The target is a DUF2383 domain-containing protein from Anaeromyxobacter, or possibly one domain of it.

Target sequence: MKESHVIAELSRLMELEIDALQAYDVAIAWVGGAGTTIGGELARFKVEHQRHALALHEALHALGGRAPDVEPDVQGVVIGALTPPLRRLNAQELLEAMRWNEQLTTAVYRKVLGTPLPADVRALVERAGDDEQRHLAWLEEALARAIWLDTSSVAALP

The site is mostly helical, with nonpolar side chains set among charged ones. All structures and outcomes here are predictions, with no measured affinity behind them.

Starting binder: DEFLKIFKKMIKALKIILKIIKKFIKELKKLKKKRRRRKEDGDDDDDDEEDEELDEQIKLARKGLKAFVKFFRRQFKRMRKVFAYIEAD

Here is the predicted structure of the unmutated complex.
Amino acid sequence: MKESHVIAELSRLMELEIDALQAYDVAIAWVGGAGTTIGGELARFKVEHQRHALALHEALHALGGRAPDVEPDVQGVVIGALTPPLRRLNAQELLEAMRWNEQLTTAVYRKVLGTPLPADVRALVERAGDDEQRHLAWLEEALARAIWLDTSSVAALP
Amino acid sequence: DEFLKIFKKMIKALKIILKIIKKFIKELKKLKKKRRRRKEDGDDDDDDEEDEELDEQIKLARKGLKAFVKFFRRQFKRMRKVFAYIEAD
């Protein structure tokens, strides 16, 4: 397939990965930070999204494409400062939102893999898509087990 | 069929984000009400540290709400892009 098609699809994936970083920052701050059970796992997923964004950027650069604009991350810590009781009451809803975000990202990865791609690009997209599936699986398990009910999963100042 | 599933997931995610915004607004109103009551009491003695902490909390809540509203608008835009891409088949 044409390089312009490959550039367009990689740019689309990179934009989704960058948007995911911002969603993870909000969610991590909301549950009380990376030191909580939920926040720690989300932080690990965020690192994987960062790695995907970098790999996609490098592939775009190698093809002569330009990376999409990245808006600054502005707000995670501030959101968490107010509401320890509200964090507990909203953790299920945040996990549901994160699950929906991963489902959307997974759907886009699947559609991109259904198009012609050079072998090295396909391998990159496949590896990144596998990570997204692992994130989705964890989120579905966490929701099924209602893990936010454990006092260590969400920040509480005792 | 798959299209409808994705659309329903998008709507549900937006509803969750709006619910969080609503709870944030409720918390901010609660802090402002508490600050107004302390001002009406007119006690300036040992409450200065508590009043400064409350003012800082209100300031942080305003910044957090603004940031979360910006986050919501970005997520809505992202979901529209995904919807258009998936639908293009």
């Amino acid at each position: 397939m044409k390089e312009s098609h490959v550039i367009a699809e990689l740019s689309r994936l990179m934009e989704l990965e960058i948007d995911a970083l911002q969603a993870y920052d909000v969610a991590i701050a909301w549950v009380g930070g990376a030191g909580t059970t939920i926040g720690g796992e989300l932080a690990r997923f965020k690192v994987e999204h960062q790695r995907h964004a970098l790999a996609l950027h490098e592939a775009l650069h190698a093809l002569g494409g330009r990376a999409p604009d990245v808006e600054p991350d502005v707000q995670g810590v501030v959101i968490g400062a107010l509401t320890p009781p509200l964090r507990r009451l909203n953790a299920q809803e945040l996990l549901e939102a994160m699950r929906w975000n991963e489902q959307l990202t997974t759907a886009v990865y699947r559609k991109v893999l259904g198009t012609p791609l050079p072998a090295d690009v396909r391998a990159l997209v496949e590896r990144a898509g596998d990570d997204e599936q692992r994130h989705l699986a964890w989120l579905e398990e966490a929701l099924a087990r209602a893990i936010w009910l454990d006092t260590s999963s969400v920040a509480a100042l005792p | 069929d798959e299209f409808l599933k994705i659309f329903k997931k998008m709507i549900k995610a937006l509803k969750i984000i709006l619910k969080i915004i609503k709870k944030f607004i409720k918390e901010l109103k609660k802090l402002k009400k508490k600050r107004r009551r302390r001002k009406e009491d007119g006690d300036d003695d040992d409450d200065d540290e508590e009043d400064e902490e409350l003012d800082e909390q209100i300031k942080l809540a305003r910044k957090g709400l603004k940031a979360f509203v910006k986050f919501f608008r970005r997520q809505f835009k992202r979901m529209r892009k995904v919807f258009a891409y998936i639908e293009a088949d």

The binder has two helices and begins without a reliably predicted position on the target. Each trial is compared with the parent sequence, the best design so far. Swaps always refer to the binder.

The first trial combines K12W and A13F in helix 1 with R78H in helix 2, and is predicted to be neutral. Added aromatic bulk leaves the binding mode unresolved, so there are no contacts to interpret.

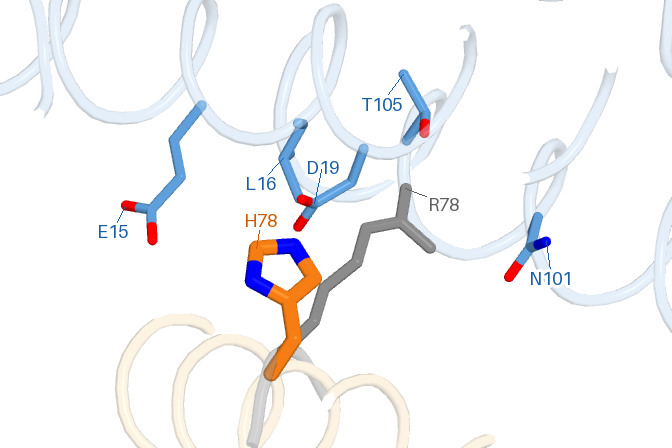
R78H near target E15, L16 and D19, with the old side chain gray, the new one orange and target residues blue. Dashes in these pictures mark polar contacts in a single prediction; the description keeps to bonds found in a majority of the models.

I20V in helix 1, with R74A and Y85D in helix 2, comes out behind in the prediction. The swaps trim side chains and make the binder more negative, but neither design docks convincingly, leaving the cause open.

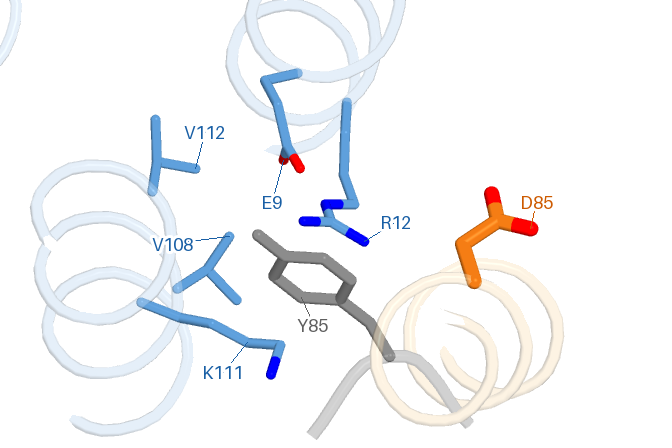
Y85D with target E9, R12, V108 and K111.

A61R and F71M, both in helix 2, leave the score about level. An added charge and a more flexible nonpolar side chain still yield no dependable placement.

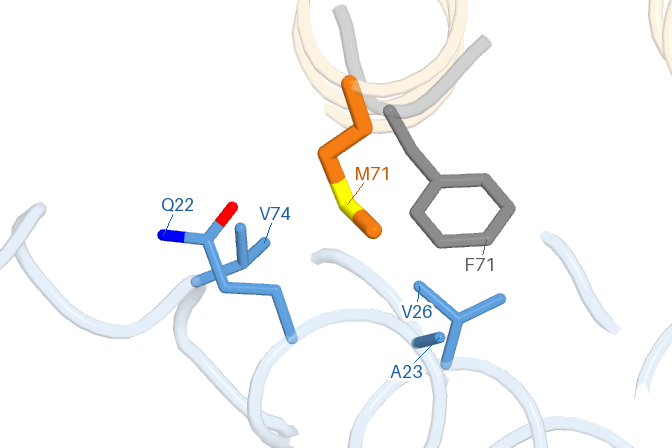
F71M with target Q22, A23 and V26.

M10Q, I17V and I20T, all in helix 1, are predicted to bind better. A defined complex appears: binder V17 rests against target W30, T20 meets target P85 and L89, and Q10 grazes target A97, W100 and N101. Smaller or more polar side chains may help this helix settle, though no swap is tested alone. All three enter the parent sequence.

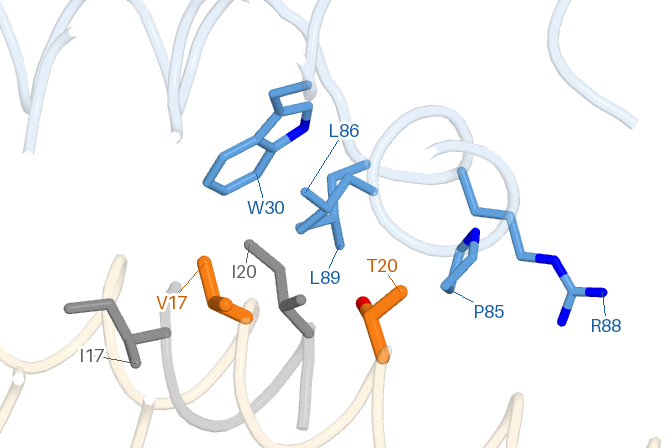
I20T and I17V near target W30, P85 and L89, with the old binder laid onto the new pose.

F71K and R74Y in helix 2 are predicted to be deleterious. In the parent sequence, F71 covers target Q22, A23, D73 and V74, while R74 forms a salt bridge with target D73 and a hydrogen bond to the backbone of target E71. The variant has no reliable placement, and either the lost ring or the lost salt bridge could be responsible.

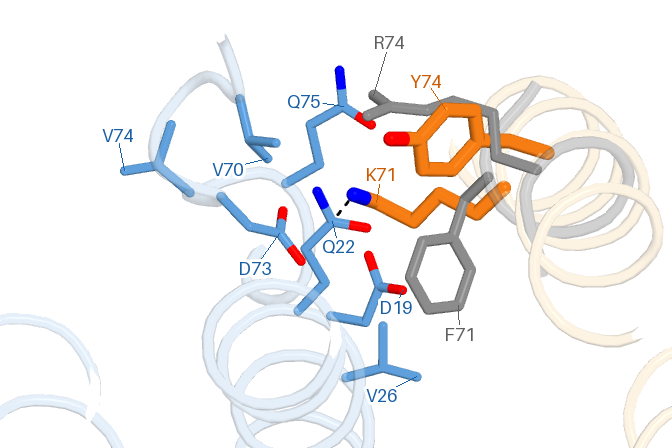
F71K and R74Y with target Q22, D73 and V74.

T20N in helix 1 and I86V in helix 2 are predicted to be neutral. Binder N20 keeps target L89 but gives up P85, and V86 keeps target A107 but gives up V108 and a backbone hydrogen bond to K111. These contacts seem dispensable at this stage.

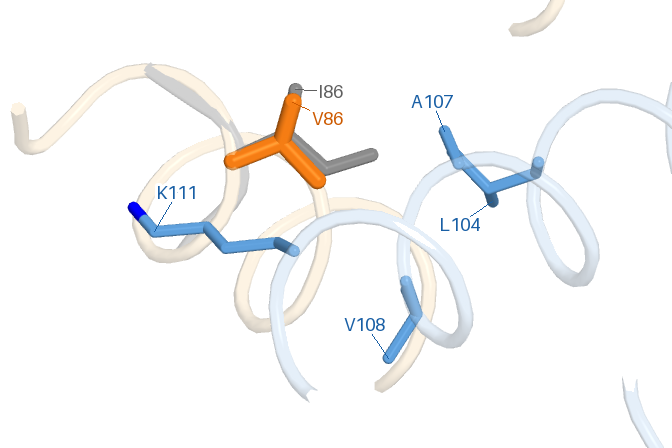
I86V with target A107, V108 and K111.

V17G in helix 1 and I86K in helix 2 also come out about even in the prediction. The binder shifts: G17 trades target W30 for a backbone hydrogen bond to N90, and K86 only brushes target K111. New contacts, including binder I21 with target W30, may offset the losses. The parent sequence stays.

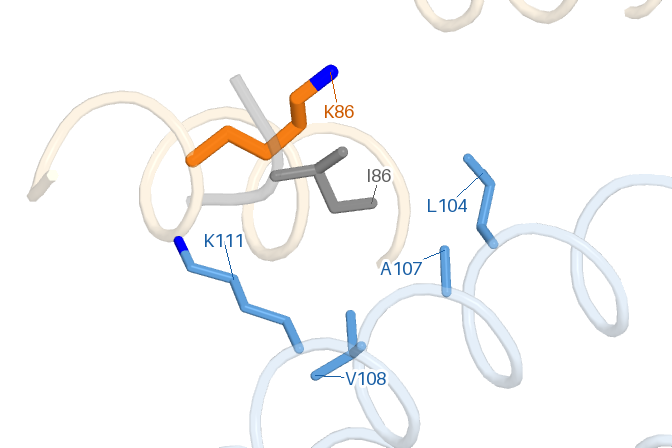
I86K with target A107, V108 and K111.

A67W and R78H in helix 2 come out far ahead in the prediction. Where alanine hardly reached the target, W67 lies against target Q22, V26, V78 and L82. Binder H78 replaces a salt bridge to target D19 with a hydrogen bond, and helix 1 gains contacts with target A97, W100 and Q103. A large ring filling a mostly nonpolar patch is the likeliest explanation, but the earlier neutral trial containing R78H had no settled complex and cannot exclude a role for histidine. Both swaps are carried forward.

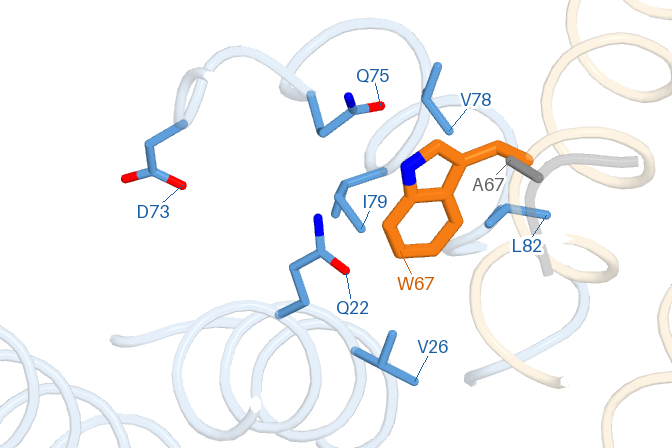
A67W with target Q22, V26, V78 and L82.

I21V in helix 1 and V82I in helix 2 are predicted to bind worse. Shortening binder residue 21 loses target P85, while lengthening residue 82 exchanges target V108 for L16. Binder F3, I6 and Q10 also lose contacts, suggesting that small size changes can disturb the fit some distance away.

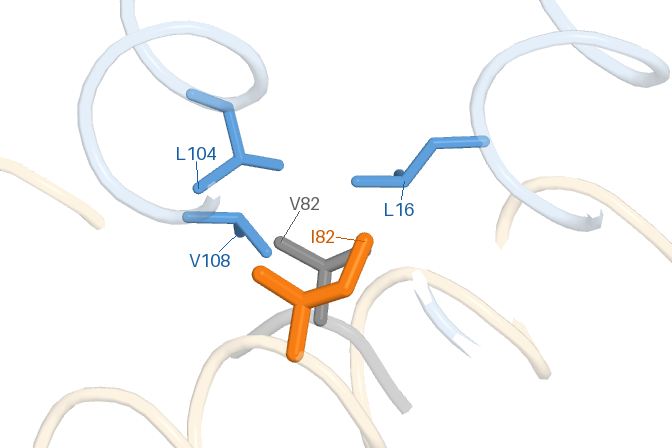
V82I with target L16, L104 and V108.

R74H and I86V in helix 2 are far inferior by the score. Binder H74 keeps the hydrogen bond to target Q22, but V86 leaves target V108, the binder moves, and Q10 loses its hydrogen bond to target N101. The earlier tolerance of I86V casts suspicion on R74H, though that was in a different parent sequence.

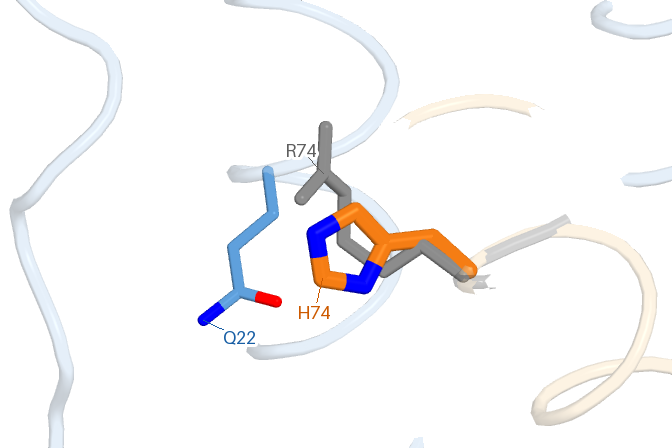
R74H with target Q22, the old binder laid onto the new pose.

F71L and Y85E in helix 2 are predicted to destabilize the complex severely. Binder F71 had covered target Q22, A23 and V26, and Y85 had hydrogen-bonded to target E9 while touching R12, V108, K111 and V112. No trustworthy arrangement remains. Both rings are gone, and an acid near target E9 may be repelled, which would also fit the earlier setback involving Y85D.

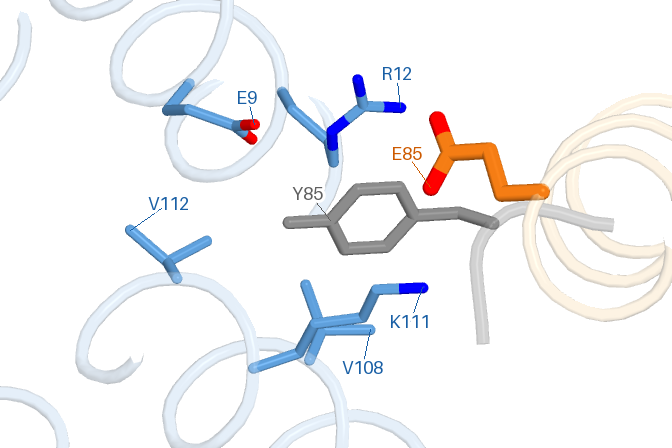
Y85E with target E9, R12 and K111, the variant laid onto the earlier design's pose.

Q10N and V17T in helix 1 fall far behind in the prediction, with no settled binding mode. Asparagine may be too short to reproduce the hydrogen bonds from Q10 to target N101 and the A97 backbone. Threonine brings a hydroxyl to where V17 met nonpolar target W30 and L89. Either could matter, although an earlier design tolerated glycine at 17.

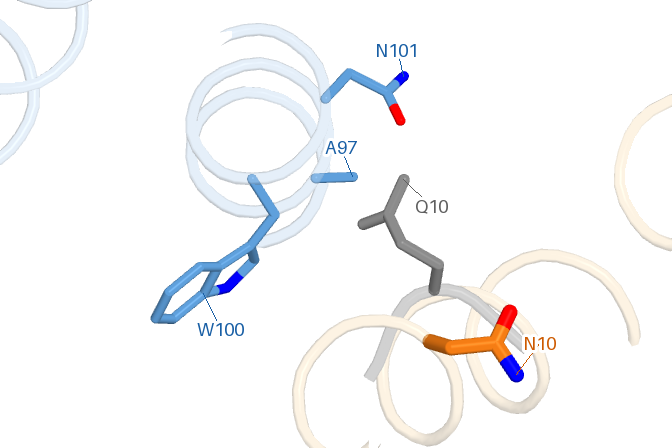
Q10N with target A97, W100 and N101, the variant laid onto the earlier design's pose.

I11K in helix 1 and V82A in helix 2 are predicted to bind worse. Binder residue 11 has no lasting target contact in either form, while A82 keeps target L104 but loses V108. Both larger and smaller replacements at 82 have now lost V108, hinting that valine is the fitting size, though each came with another swap.

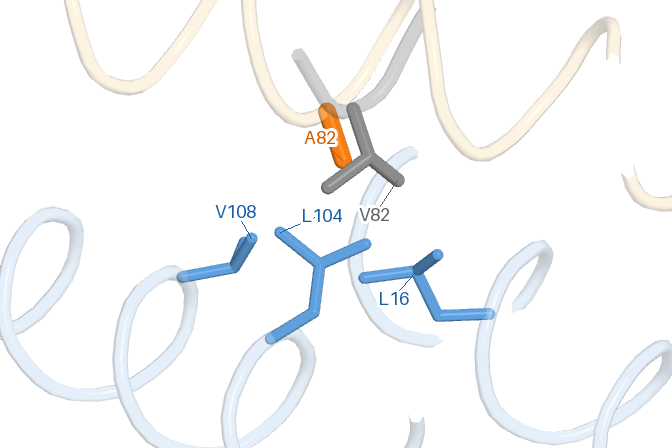
V82A with target L16, L104 and V108.

F24V in helix 1 and D89E in the terminal loop are predicted to be strongly deleterious. Binder F24 lay against target P84 and P85, whereas valine makes no steady contact. Binder E89 touches target K111 more fully, but helix 1 loses further contacts with target P85, L89 and N101. Aromatic rings pack well against proline, so losing the ring is the more plausible cause.

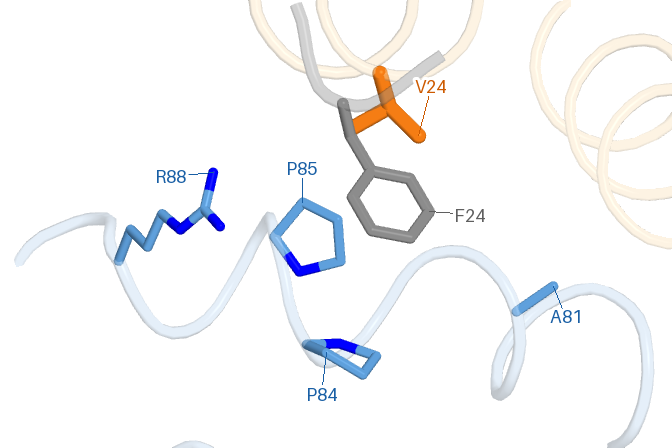
F24V with target P84, P85 and R88.

G64M and F71V in helix 2 are predicted to bind much worse. Binder M64 presses against target L82, which glycine only grazed, and V71 keeps target Q22 and V26 but loses A23. The binder shifts, taking V17 and T20 off target L89. Crowding at 64 or a gap at 71 could each explain the movement.

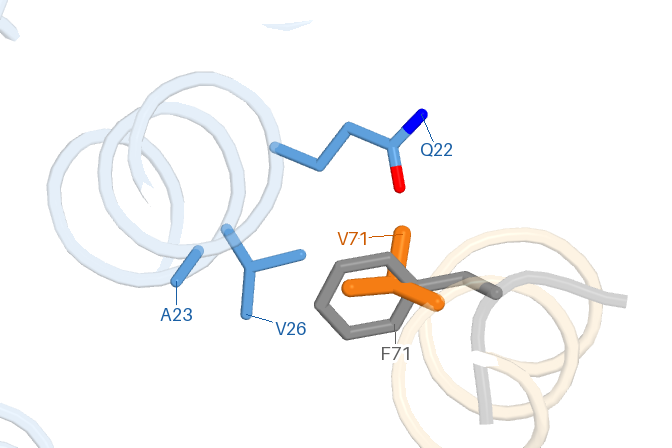
F71V with target Q22, A23 and V26.

E27D in helix 1 and Y85Q in helix 2 are superior by the score. The shorter D27 keeps the salt bridge to target R88 and now also packs against it. Binder Q85 retains only target R12, while F3 picks up target V108 and K111, previously touched by tyrosine. The ring at 85 thus appears dispensable, and an uncharged amide may suit the neighborhood of target E9 better than the acids did. The credit cannot be divided, and both swaps join the parent sequence.

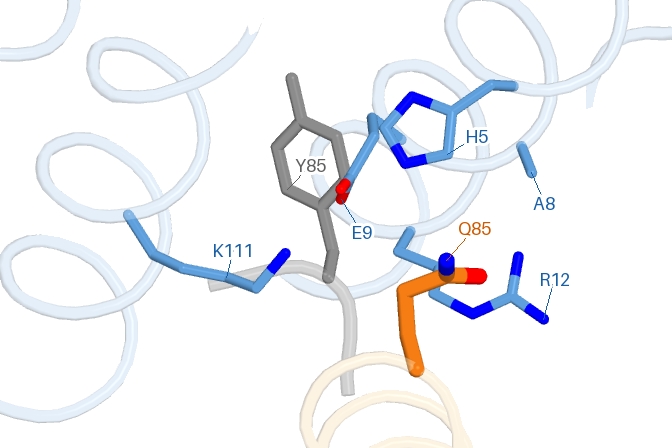
Y85Q with target E9, R12 and K111, the old binder laid onto the new pose.

F3W in helix 1 and I86L in helix 2 come out behind in the prediction. Binder W3 meets the same target A107, V108 and K111, and L86 still touches K111. Elsewhere, binder I6, I21 and F71 lose contacts while others form, so the contacts offer no clear explanation.

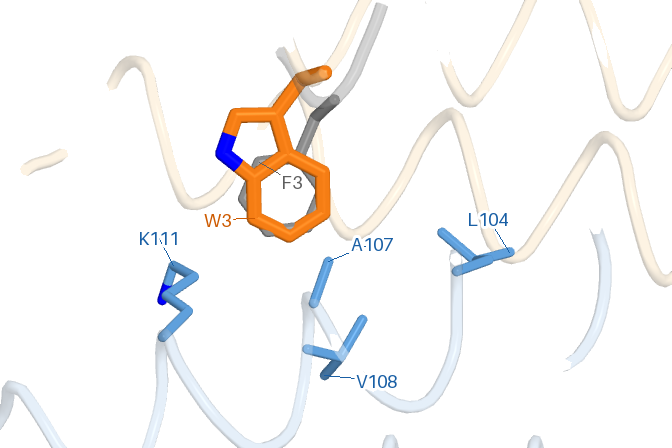
F3W with target A107, V108 and K111.

K9R and F24L in helix 1, with F71Y in helix 2, are predicted to destabilize the complex greatly. Binder K9 had leaned on target W100, F24 on P84, P85 and R88, and F71 on D19 and Q22. The variant cannot be placed reliably. Blame is unresolved, but the result fits the earlier setbacks involving these phenylalanines.

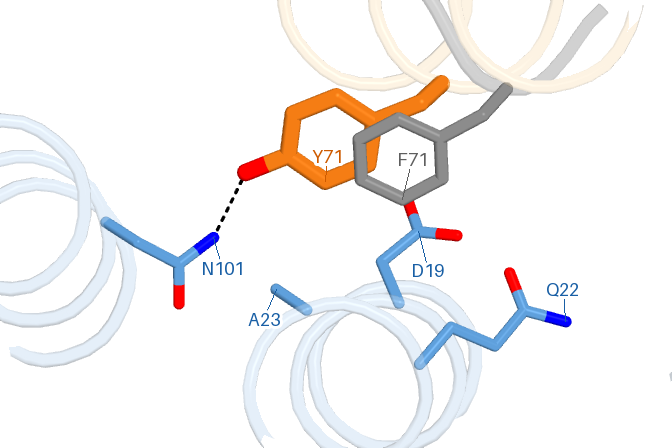
F71Y with target D19, Q22 and A23.

The best design carries M10Q, I17V, I20T, E27D, A67W, R78H and Y85Q. It is predicted to bind far better than the start, with a confidently modelled interface.

Final binder: DEFLKIFKKQIKALKIVLKTIKKFIKDLKKLKKKRRRRKEDGDDDDDDEEDEELDEQIKLARKGLKWFVKFFRRQFKHMRKVFAQIEAD

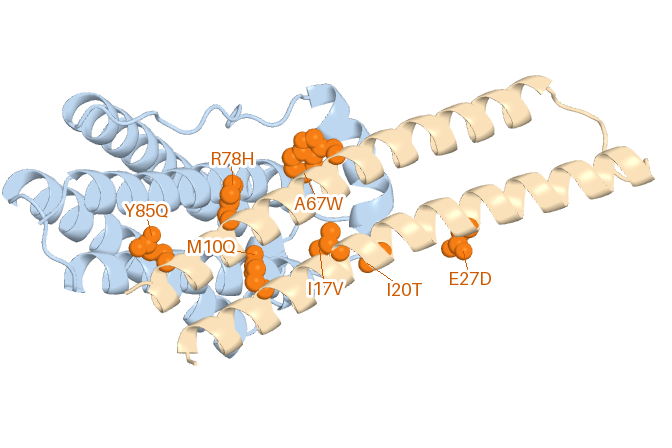
The final complex, target pale blue and binder pale orange, with side chains that differ from the start as orange spheres.

The predictions favor a binder that engages this target with both helices, though the evidence for each position comes from combined swaps. Helix 1 places F3 against target A107, V108 and K111, and a long amide, Q10, against target W100 and N101. Compact V17 and T20 meet target L89, I21 and the F24 ring cover the proline patch around target P85, and acidic D27 pairs with target R88.

On helix 2, the predictions favor a large aromatic, W67, against target V26, V78 and L82, with phenylalanine at 71 beside target Q22. Binder R74 and H78 supply charge and hydrogen bonding to target D19, a medium-sized V82 meets target V108, and uncharged Q85 rests on target R12.

The predictions argue against replacing F24, F71 or R74 once the complex is established, shortening Q10, resizing V82, adding bulk at 64, or putting an acid at 85.